The starting design was a 122-residue nanobody directed at a bacterial protein containing a HicB-like antitoxin domain. It sat against the target's strands and adjoining loops mainly through CDR2 and CDR3, with CDR3 also reaching a helix.

Target sequence: MARILVIIEKGENSYGAYSPDVPGCVAVGDTREEVEQLMKEALQEHLQMMREENLPLPQSQTEAEYMDIPLSA

Starting nanobody sequence: QVQLVESGGGMVQPGGSLRLSCAASGFTVDDYLMSWVRRAPGKGPEWVSTILPGDDLAYYADSVKGRFTISRDNAKNTLYLQMNSLKPEDTALYYCARSDRKSASLGSLDYWGQGTQVTVSS

The predicted pose of the binder on its target:
């Protein structure tokens, strides 16, 4: 199985999803759960096509991290 | 009948700007994920940007982020790509394309325009 970083953004009326390591694969949904499922399906289809064509799978070159930043009072 | 017609390409010097237009007919632009894709001479298609339906969320290839802006005008049923700070490597035939209502990838773009040429050279 491939591990792909997915970024989910909340818009005004919907959620968007994309992946820094799989350019052009995106999804939109009304809920976070819907957009996660749609993005998973889009990535599965894209990656399956790459395997069937004997293309290398995307390399996970991007990481995301939450950082705790001290703020002065 | 679904139709996409790009315009606004041309020759421009490095650092210049262009705005591409994509007039759509046969469907409502705001109902679909809409994308710009470009093809440089001797290269395969490269995804540039996608705008999501119903919202202002948009995504960009790393190579154009901060320089290009995708937008739409729902009253005119038209998609735009504002290209600023153009570089010679932006030279390509630019297409607008439609995908599904909920997701998109390069392999799932089902309707394409004929393209408009952008040439960036000194």

All structures and changes in binding were computed, and none was checked by experiment. Residues are numbered sequentially along each chain rather than by an antibody scheme, and every replacement was made in the binder.

In CDR3, Lys102 and Ala104 formed backbone hydrogen bonds with target Val28 and Val26, much as neighbouring strands pair. Binder Leu33, Thr50, Leu52 and Pro53 covered those valines, while framework Trp47 rested on target Pro23 and Gly24. In CDR2, Asp55 bonded to the target loop at Asn13 and Ser14, and Tyr59 to target Glu9. This design was the first reference, meaning the best design so far, from which each candidate was made and against which it was judged.

For p.Ala58Thr/p.Lys102Gly, predicted binding was essentially flat. Binder position 58 made no lasting contact either way. Glycine kept the backbone bond to target Val28 but gave up lysine's packing and its salt bridge to target Glu34. A new bridge between binder Arg101 and target Glu45 may have compensated. The reference was retained.

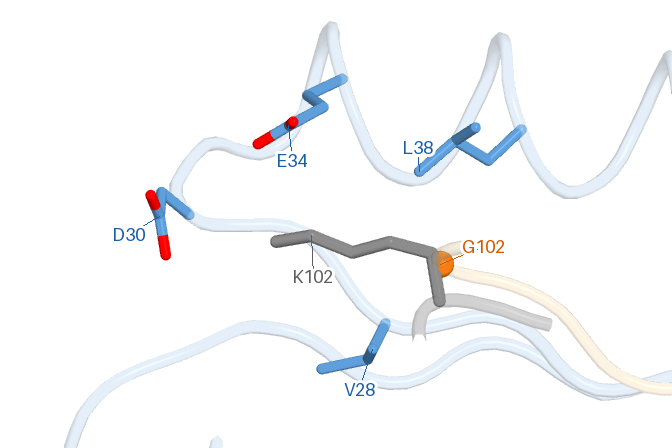
The p.Lys102Gly site, with the old side chain in gray, the new residue in orange and target Val28, Asp30, Glu34 and Leu38 in blue. The close-ups each come from a single predicted structure, whose polar contacts are dashed; the description keeps to bonds found in a majority of the models.

The candidate bearing p.Leu33Ile/p.Lys102Phe was predicted to perform like the reference and was not kept. In CDR1, Ile33 touched both target valines, although binder Thr50 lost target Val26. Phenylalanine preserved the backbone bond and the contact with target Leu38, suggesting that the salt bridge was dispensable in this setting.

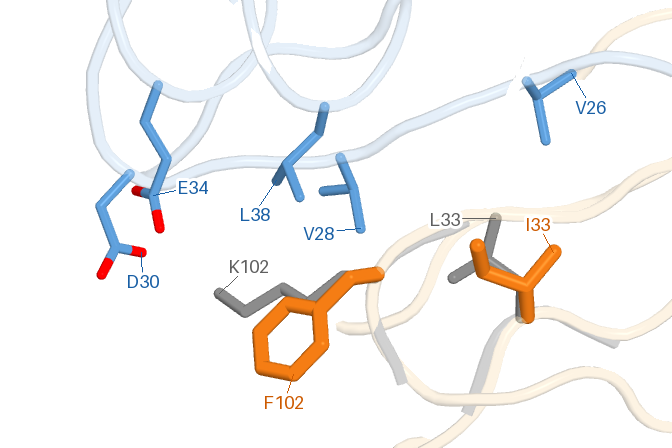
Replacements p.Leu33Ile/p.Lys102Phe beside target Val26, Val28, Glu34 and Leu38.

For p.Tyr59Met/p.Leu106Ile, the computed verdict was favorable, and this candidate became the reference. Methionine surrendered the hydrogen bond to target Glu9 and lay along target Gly16, Ala17 and Tyr18, a stretch of strand that a flexible nonpolar chain can follow. Binder residue 106 still only grazed target Gly24, while binder Arg101 gained the bridge to target Glu45. Neither replacement could be credited alone.

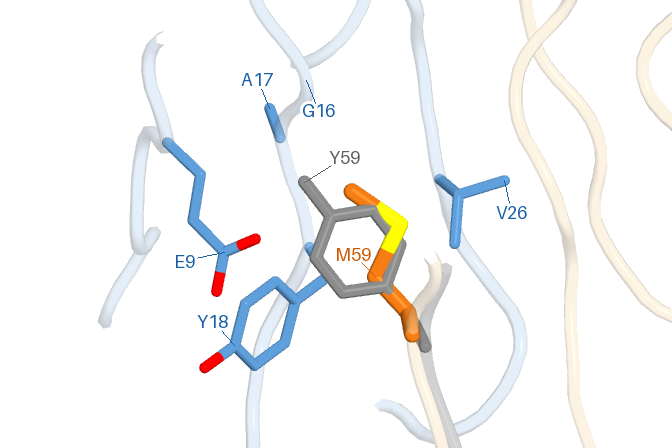
Replacement p.Tyr59Met near target Glu9, Gly16, Ala17 and Tyr18.

Candidate p.Lys102His/p.Ala104Asp showed a large loss in predicted affinity. Both positions had paired with the target backbone, but the new complex could not be placed reliably, so no contacts explain the result. A carboxylate beside nonpolar target Val26 was one possible cost.

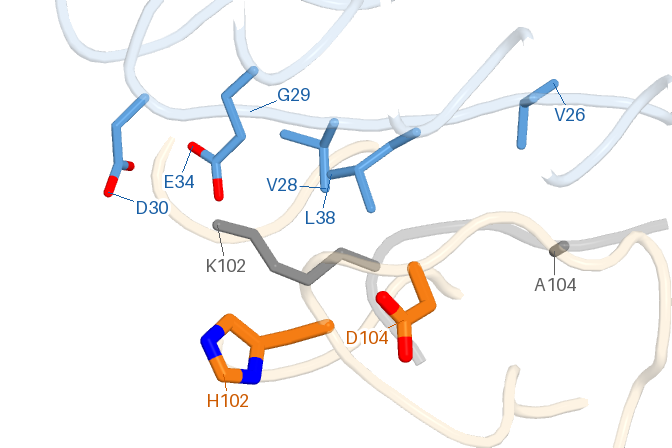
Replacements p.Lys102His/p.Ala104Asp overlaid on the reference pose, with target Val26, Val28, Glu34 and Leu38.

With p.Met59Leu/p.Arg101Lys, predicted binding was sharply down. Leucine touched target Tyr18 and Val26 but left Gly16 and Ala17. Lysine kept arginine's charge without sustaining the bridge to target Glu45, perhaps because it is shorter and lacks the broad guanidinium group.

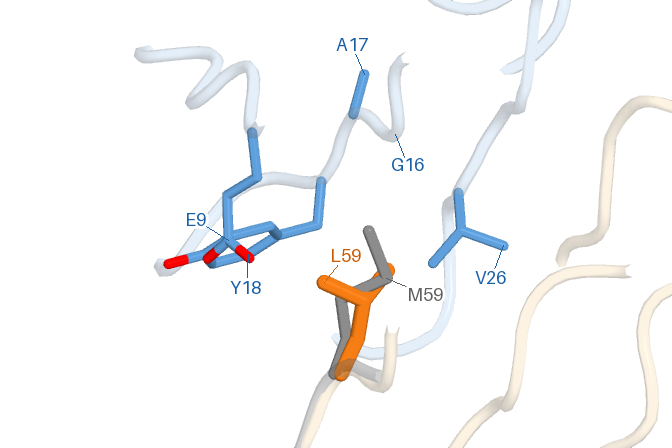
Replacement p.Met59Leu among target Gly16, Ala17, Tyr18 and Val26.

The binder bearing p.Arg101Tyr/p.Ser105Val fell far short of the reference in the prediction. Valine added contacts with target Ala42 and His46 on the helix, but tyrosine lost the bridge to target Glu45, and binder Leu57 slipped from target Lys10 and Gly11. These losses may have outweighed the added packing.

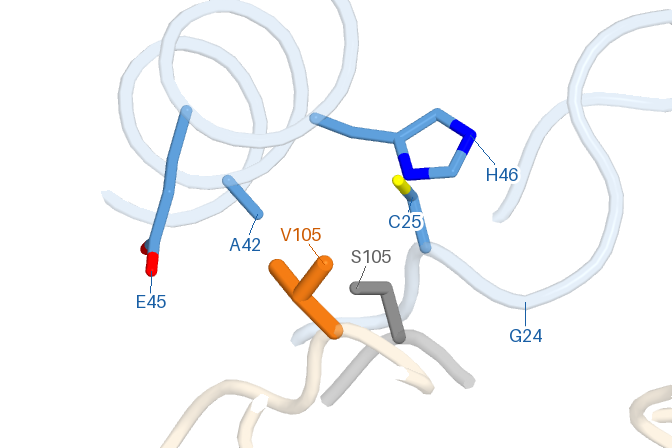
Replacement p.Ser105Val beside target Cys25, Ala42 and His46.

The modelled verdict on p.Asp55Tyr/p.Ser103Val was strongly unfavorable. Aspartate had bonded to the backbone of target Glu12, Asn13 and Ser14, as a carboxylate readily does with a loop's amide groups, whereas tyrosine found no stable contact. Binder residue 103 shifted from target Ala27 to Leu38, and binder Arg101 lost its bridge.

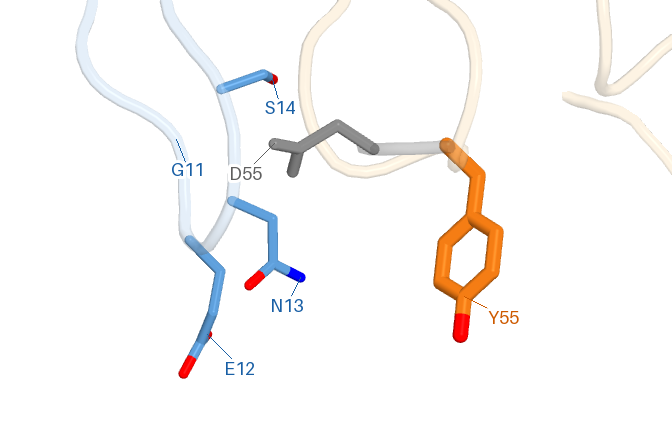
Replacement p.Asp55Tyr at the target loop from Gly11 to Ser14.

Candidate p.Arg101Lys/p.Ala104Leu registered a large drop in computed affinity. Leucine retained the backbone bond to target Val26 and added packing against it, while lysine only brushed target Glu45. The missing salt bridge was again a plausible cause, although a penalty for bulk at binder position 104 could not be excluded.

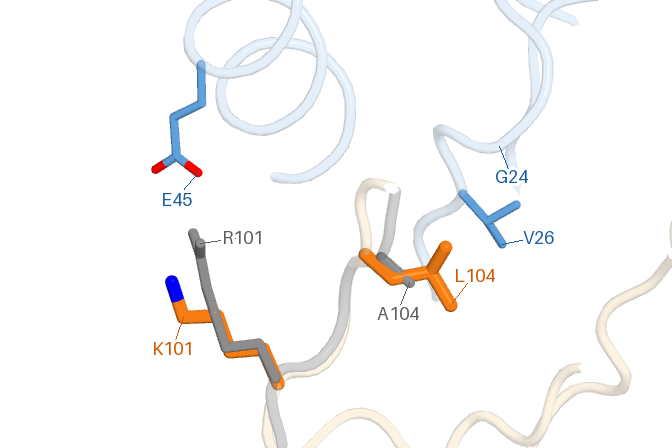
Replacements p.Arg101Lys/p.Ala104Leu with target Gly24, Val26 and Glu45.

For p.Asp55His/p.Lys102Tyr, the prediction put binding far lower. The pair removed both the loop-binding carboxylate and the charge facing target Glu34. No dependable arrangement of the complex emerged, so the behaviour of the two rings remained unknown.

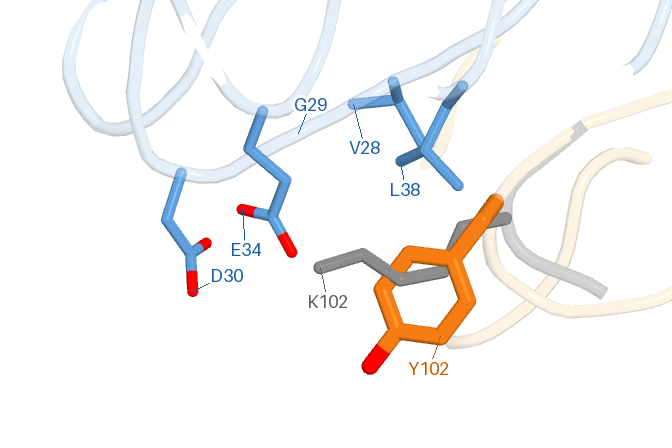
Replacement p.Lys102Tyr with target Val28, Asp30, Glu34 and Leu38.

The candidate carrying p.Asp55Glu/p.Ser103Thr roughly matched the reference in predicted binding and was not adopted. Glutamate preserved the hydrogen bonds to the target loop, consistent with a preference for a carboxylate there. Threonine extended from target Ala27 to Leu38 and Ala42, but the bridge from binder Arg101 disappeared, possibly offsetting that packing.

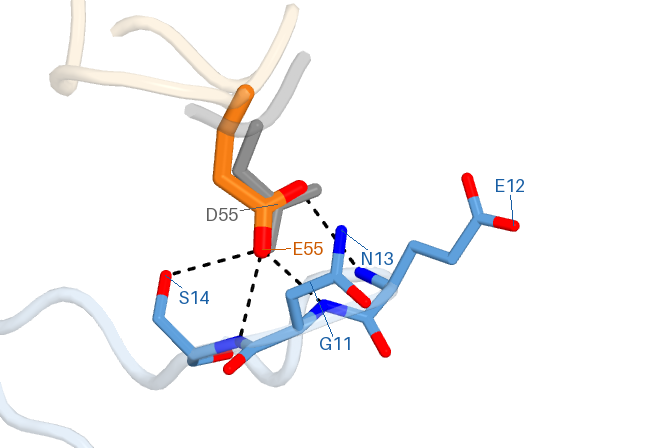
Replacement p.Asp55Glu beside target Gly11, Glu12, Asn13 and Ser14.

For p.Thr50Ile/p.Leu57Arg, the computed verdict was heavily unfavorable. Isoleucine met target Val26 as threonine had. Arginine exchanged leucine's packing along target Glu9 to Gly11 for a hydrogen bond to target Ser14, and binder Asp55 lost part of its hold on the loop. The long cationic chain may have disturbed its acidic neighbour.

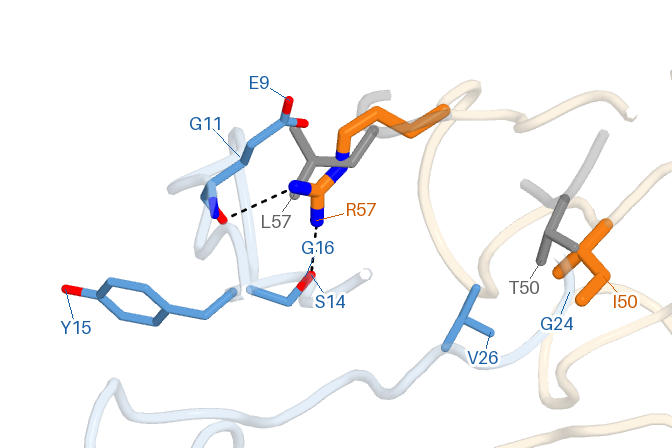
Replacements p.Thr50Ile/p.Leu57Arg near target Glu9, Gly11, Ser14 and Val26.

Candidate p.Met59Tyr/p.Ser103Ile gave a gain in predicted affinity and became the reference, carrying Ile106 with it. The returning tyrosine restored the hydrogen bond to target Glu9. Where serine had touched only target Ala27, isoleucine also reached Leu38 and Ala42, a nonpolar patch between strand and helix that plausibly suited it. Binder Gly54 also gained a backbone hydrogen bond to target Asn13. The shares of the two replacements were unresolved.

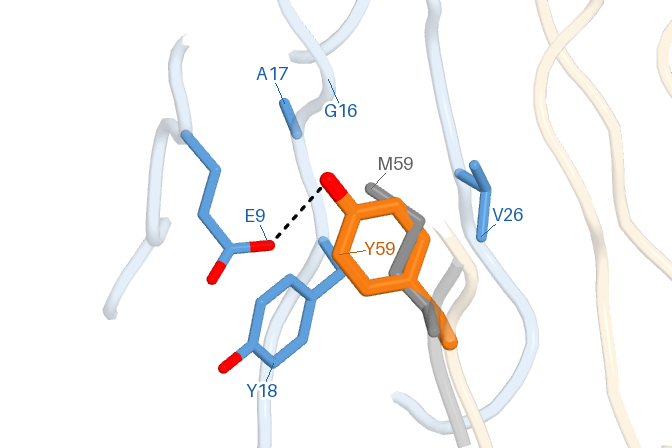
Replacement p.Met59Tyr with target Glu9, Gly16, Tyr18 and Val26.

With p.Thr50Tyr/p.Leu57Ala, expected binding was steeply down. The complex was too uncertain for contacts to be assigned. A ring may have crowded target Val26, or alanine may have been too short to cover target Glu9 and Gly11 as leucine had.

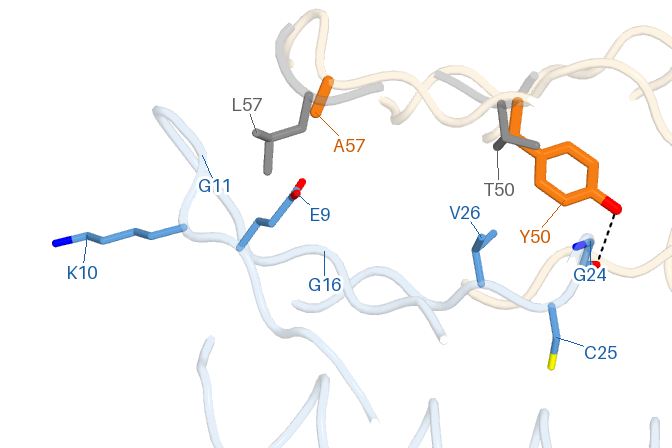
Replacements p.Thr50Tyr/p.Leu57Ala with target Glu9, Gly11 and Val26.

The binder bearing p.Ser99Pro/p.Lys102Gly was predicted to underperform the reference by a wide margin. Glycine kept the backbone bond but lost packing on target Val28 and Leu38, along with salt bridges that now involved both target Asp30 and Glu34. Because glycine had been tolerated earlier, either lysine mattered more in this background or proline, which made no steady contact, strained CDR3.

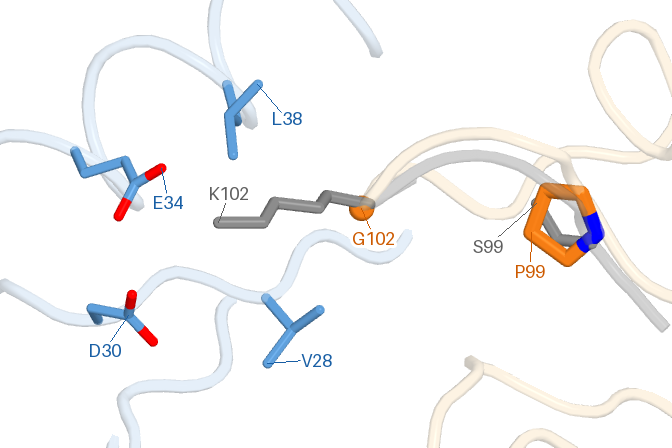
Replacements p.Ser99Pro/p.Lys102Gly with target Val28, Asp30, Glu34 and Leu38.

The predicted verdict on p.Pro53Ser/p.Arg101Tyr was unfavorable. Serine scarcely reached target Val28, against which the proline ring had rested, and tyrosine traded the bridge to target Glu45 for a glancing contact with that same valine. Either loss could have contributed.

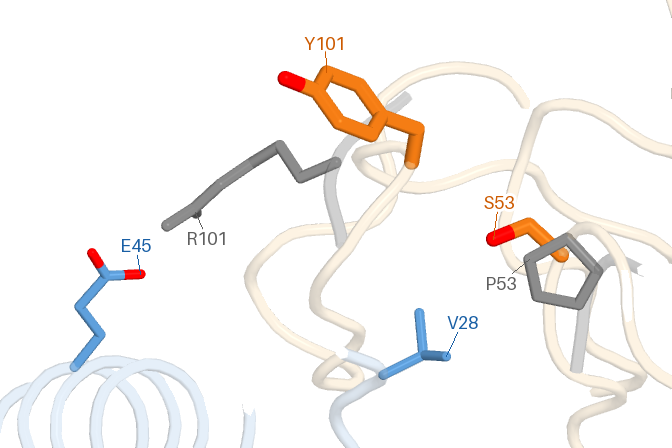
Replacements p.Pro53Ser/p.Arg101Tyr beside target Val28 and Glu45.

Candidate p.Asp55Lys/p.Ala104Lys showed a large loss in modelled affinity. Binder Lys104 kept its backbone pairing and added a hydrogen bond to the backbone of target Gly24. Binder Lys55, unable to accept hydrogen bonds as aspartate had, let go of the target loop. Binder Gly54 lost its bond too, while binder Asp56 engaged target Glu12 at the price of bringing like charges together.

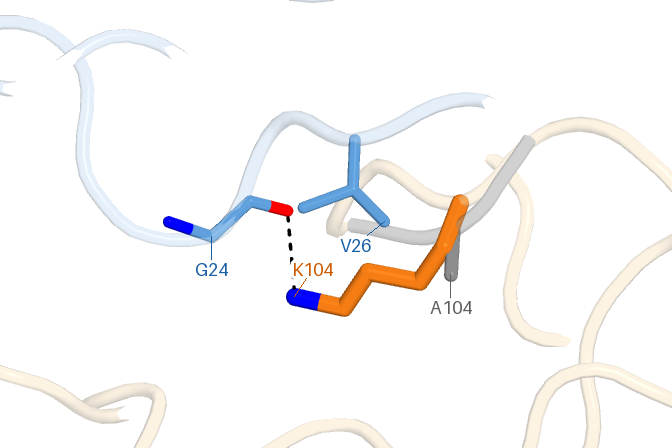
Replacement p.Ala104Lys next to target Gly24 and Val26.

For p.Lys102Gly/p.Ile103Thr, computed binding was far down. Glycine again shed lysine's packing and salt bridges. Threonine touched the same target residues as isoleucine but offered less nonpolar surface, so trimming two adjacent side chains may have left the backbone pairing poorly supported.

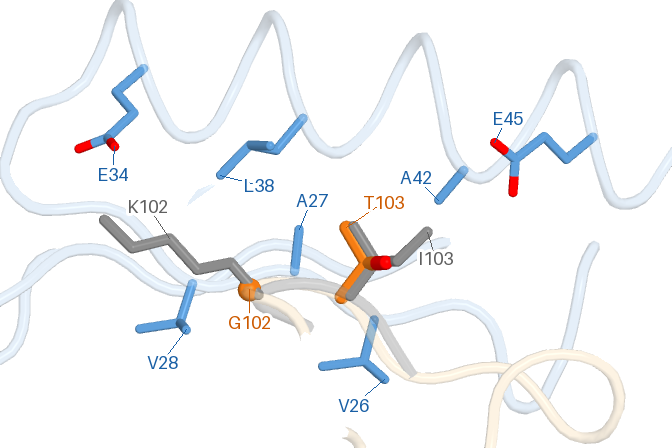
Replacements p.Lys102Gly/p.Ile103Thr among target Ala27, Val28, Glu34, Leu38 and Ala42.

The candidate carrying p.Gly54Asp/p.Tyr59Leu trailed far behind the reference in predicted binding. Aspartate lost glycine's backbone bond to target Asn13, perhaps because the turn relied on glycine's flexibility. Leucine still met target Tyr18 and Val26, but left Gly16 and could not bond to Glu9.

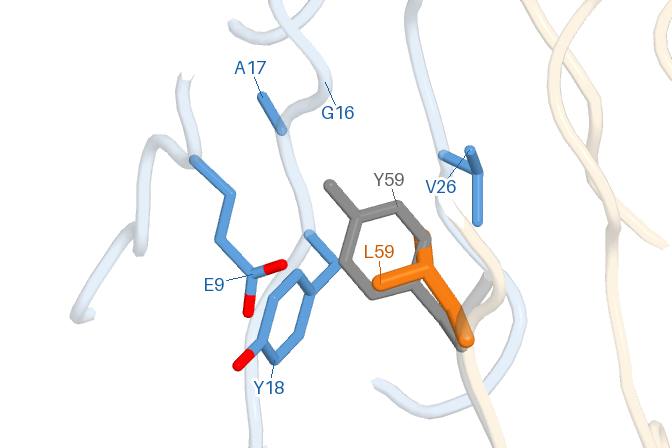
Replacement p.Tyr59Leu near target Glu9, Gly16, Tyr18 and Val26.

For p.Met34Ile/p.Ser105Ile, the computed verdict was favorable, and both replacements were kept. Serine had only skimmed the target, whereas isoleucine lay against Ala42, Glu45 and His46 on the target helix. That packing was the likelier explanation, although binder residue 34, with no persistent contact before or after, might have acted through the nanobody's fold.

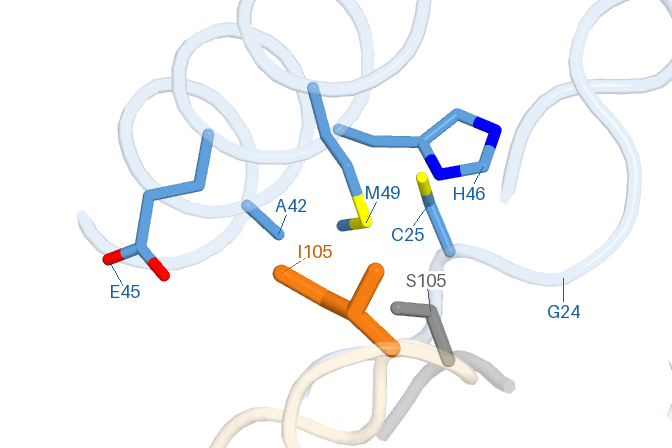
Replacement p.Ser105Ile with target Ala42, Glu45, His46 and Met49.

This last candidate was the best overall, with a confidently modelled interface and predicted binding far better than that of the start. It differed from the starting design by p.Met34Ile/p.Ser103Ile/p.Ser105Ile/p.Leu106Ile.

Final nanobody sequence: QVQLVESGGGMVQPGGSLRLSCAASGFTVDDYLISWVRRAPGKGPEWVSTILPGDDLAYYADSVKGRFTISRDNAKNTLYLQMNSLKPEDTALYYCARSDRKIAIIGSLDYWGQGTQVTVSS

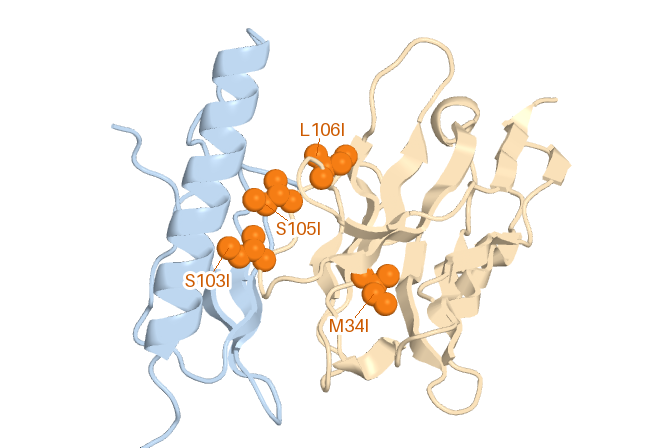
The final complex, with the target in pale blue, the binder in pale orange and side chains differing from the start as orange spheres.

Although paired replacements left individual contributions uncertain, the predictions favored a CDR3 that paired its backbone with target Val26 and Val28 and set branched nonpolar side chains, Ile103 and Ile105, against the target helix. Around these they favored binder Arg101 opposite target Glu45, a small alanine at 104, and Lys102 near target Asp30 and Glu34, though that lysine was replaceable in the starting background.

In CDR2, the predictions favored a carboxylate at 55 for the target loop from Glu12 to Ser14, flanked by binder Gly54 and Leu57, with compact Thr50 and Pro53 over the target valines and tyrosine or methionine at 59. The binder choices to avoid, each seen only in pairs predicted to weaken binding, were aromatic or positive residues at 55, arginine or alanine at 57, leucine at 59, lysine or tyrosine at 101, and larger side chains at 50 or 104.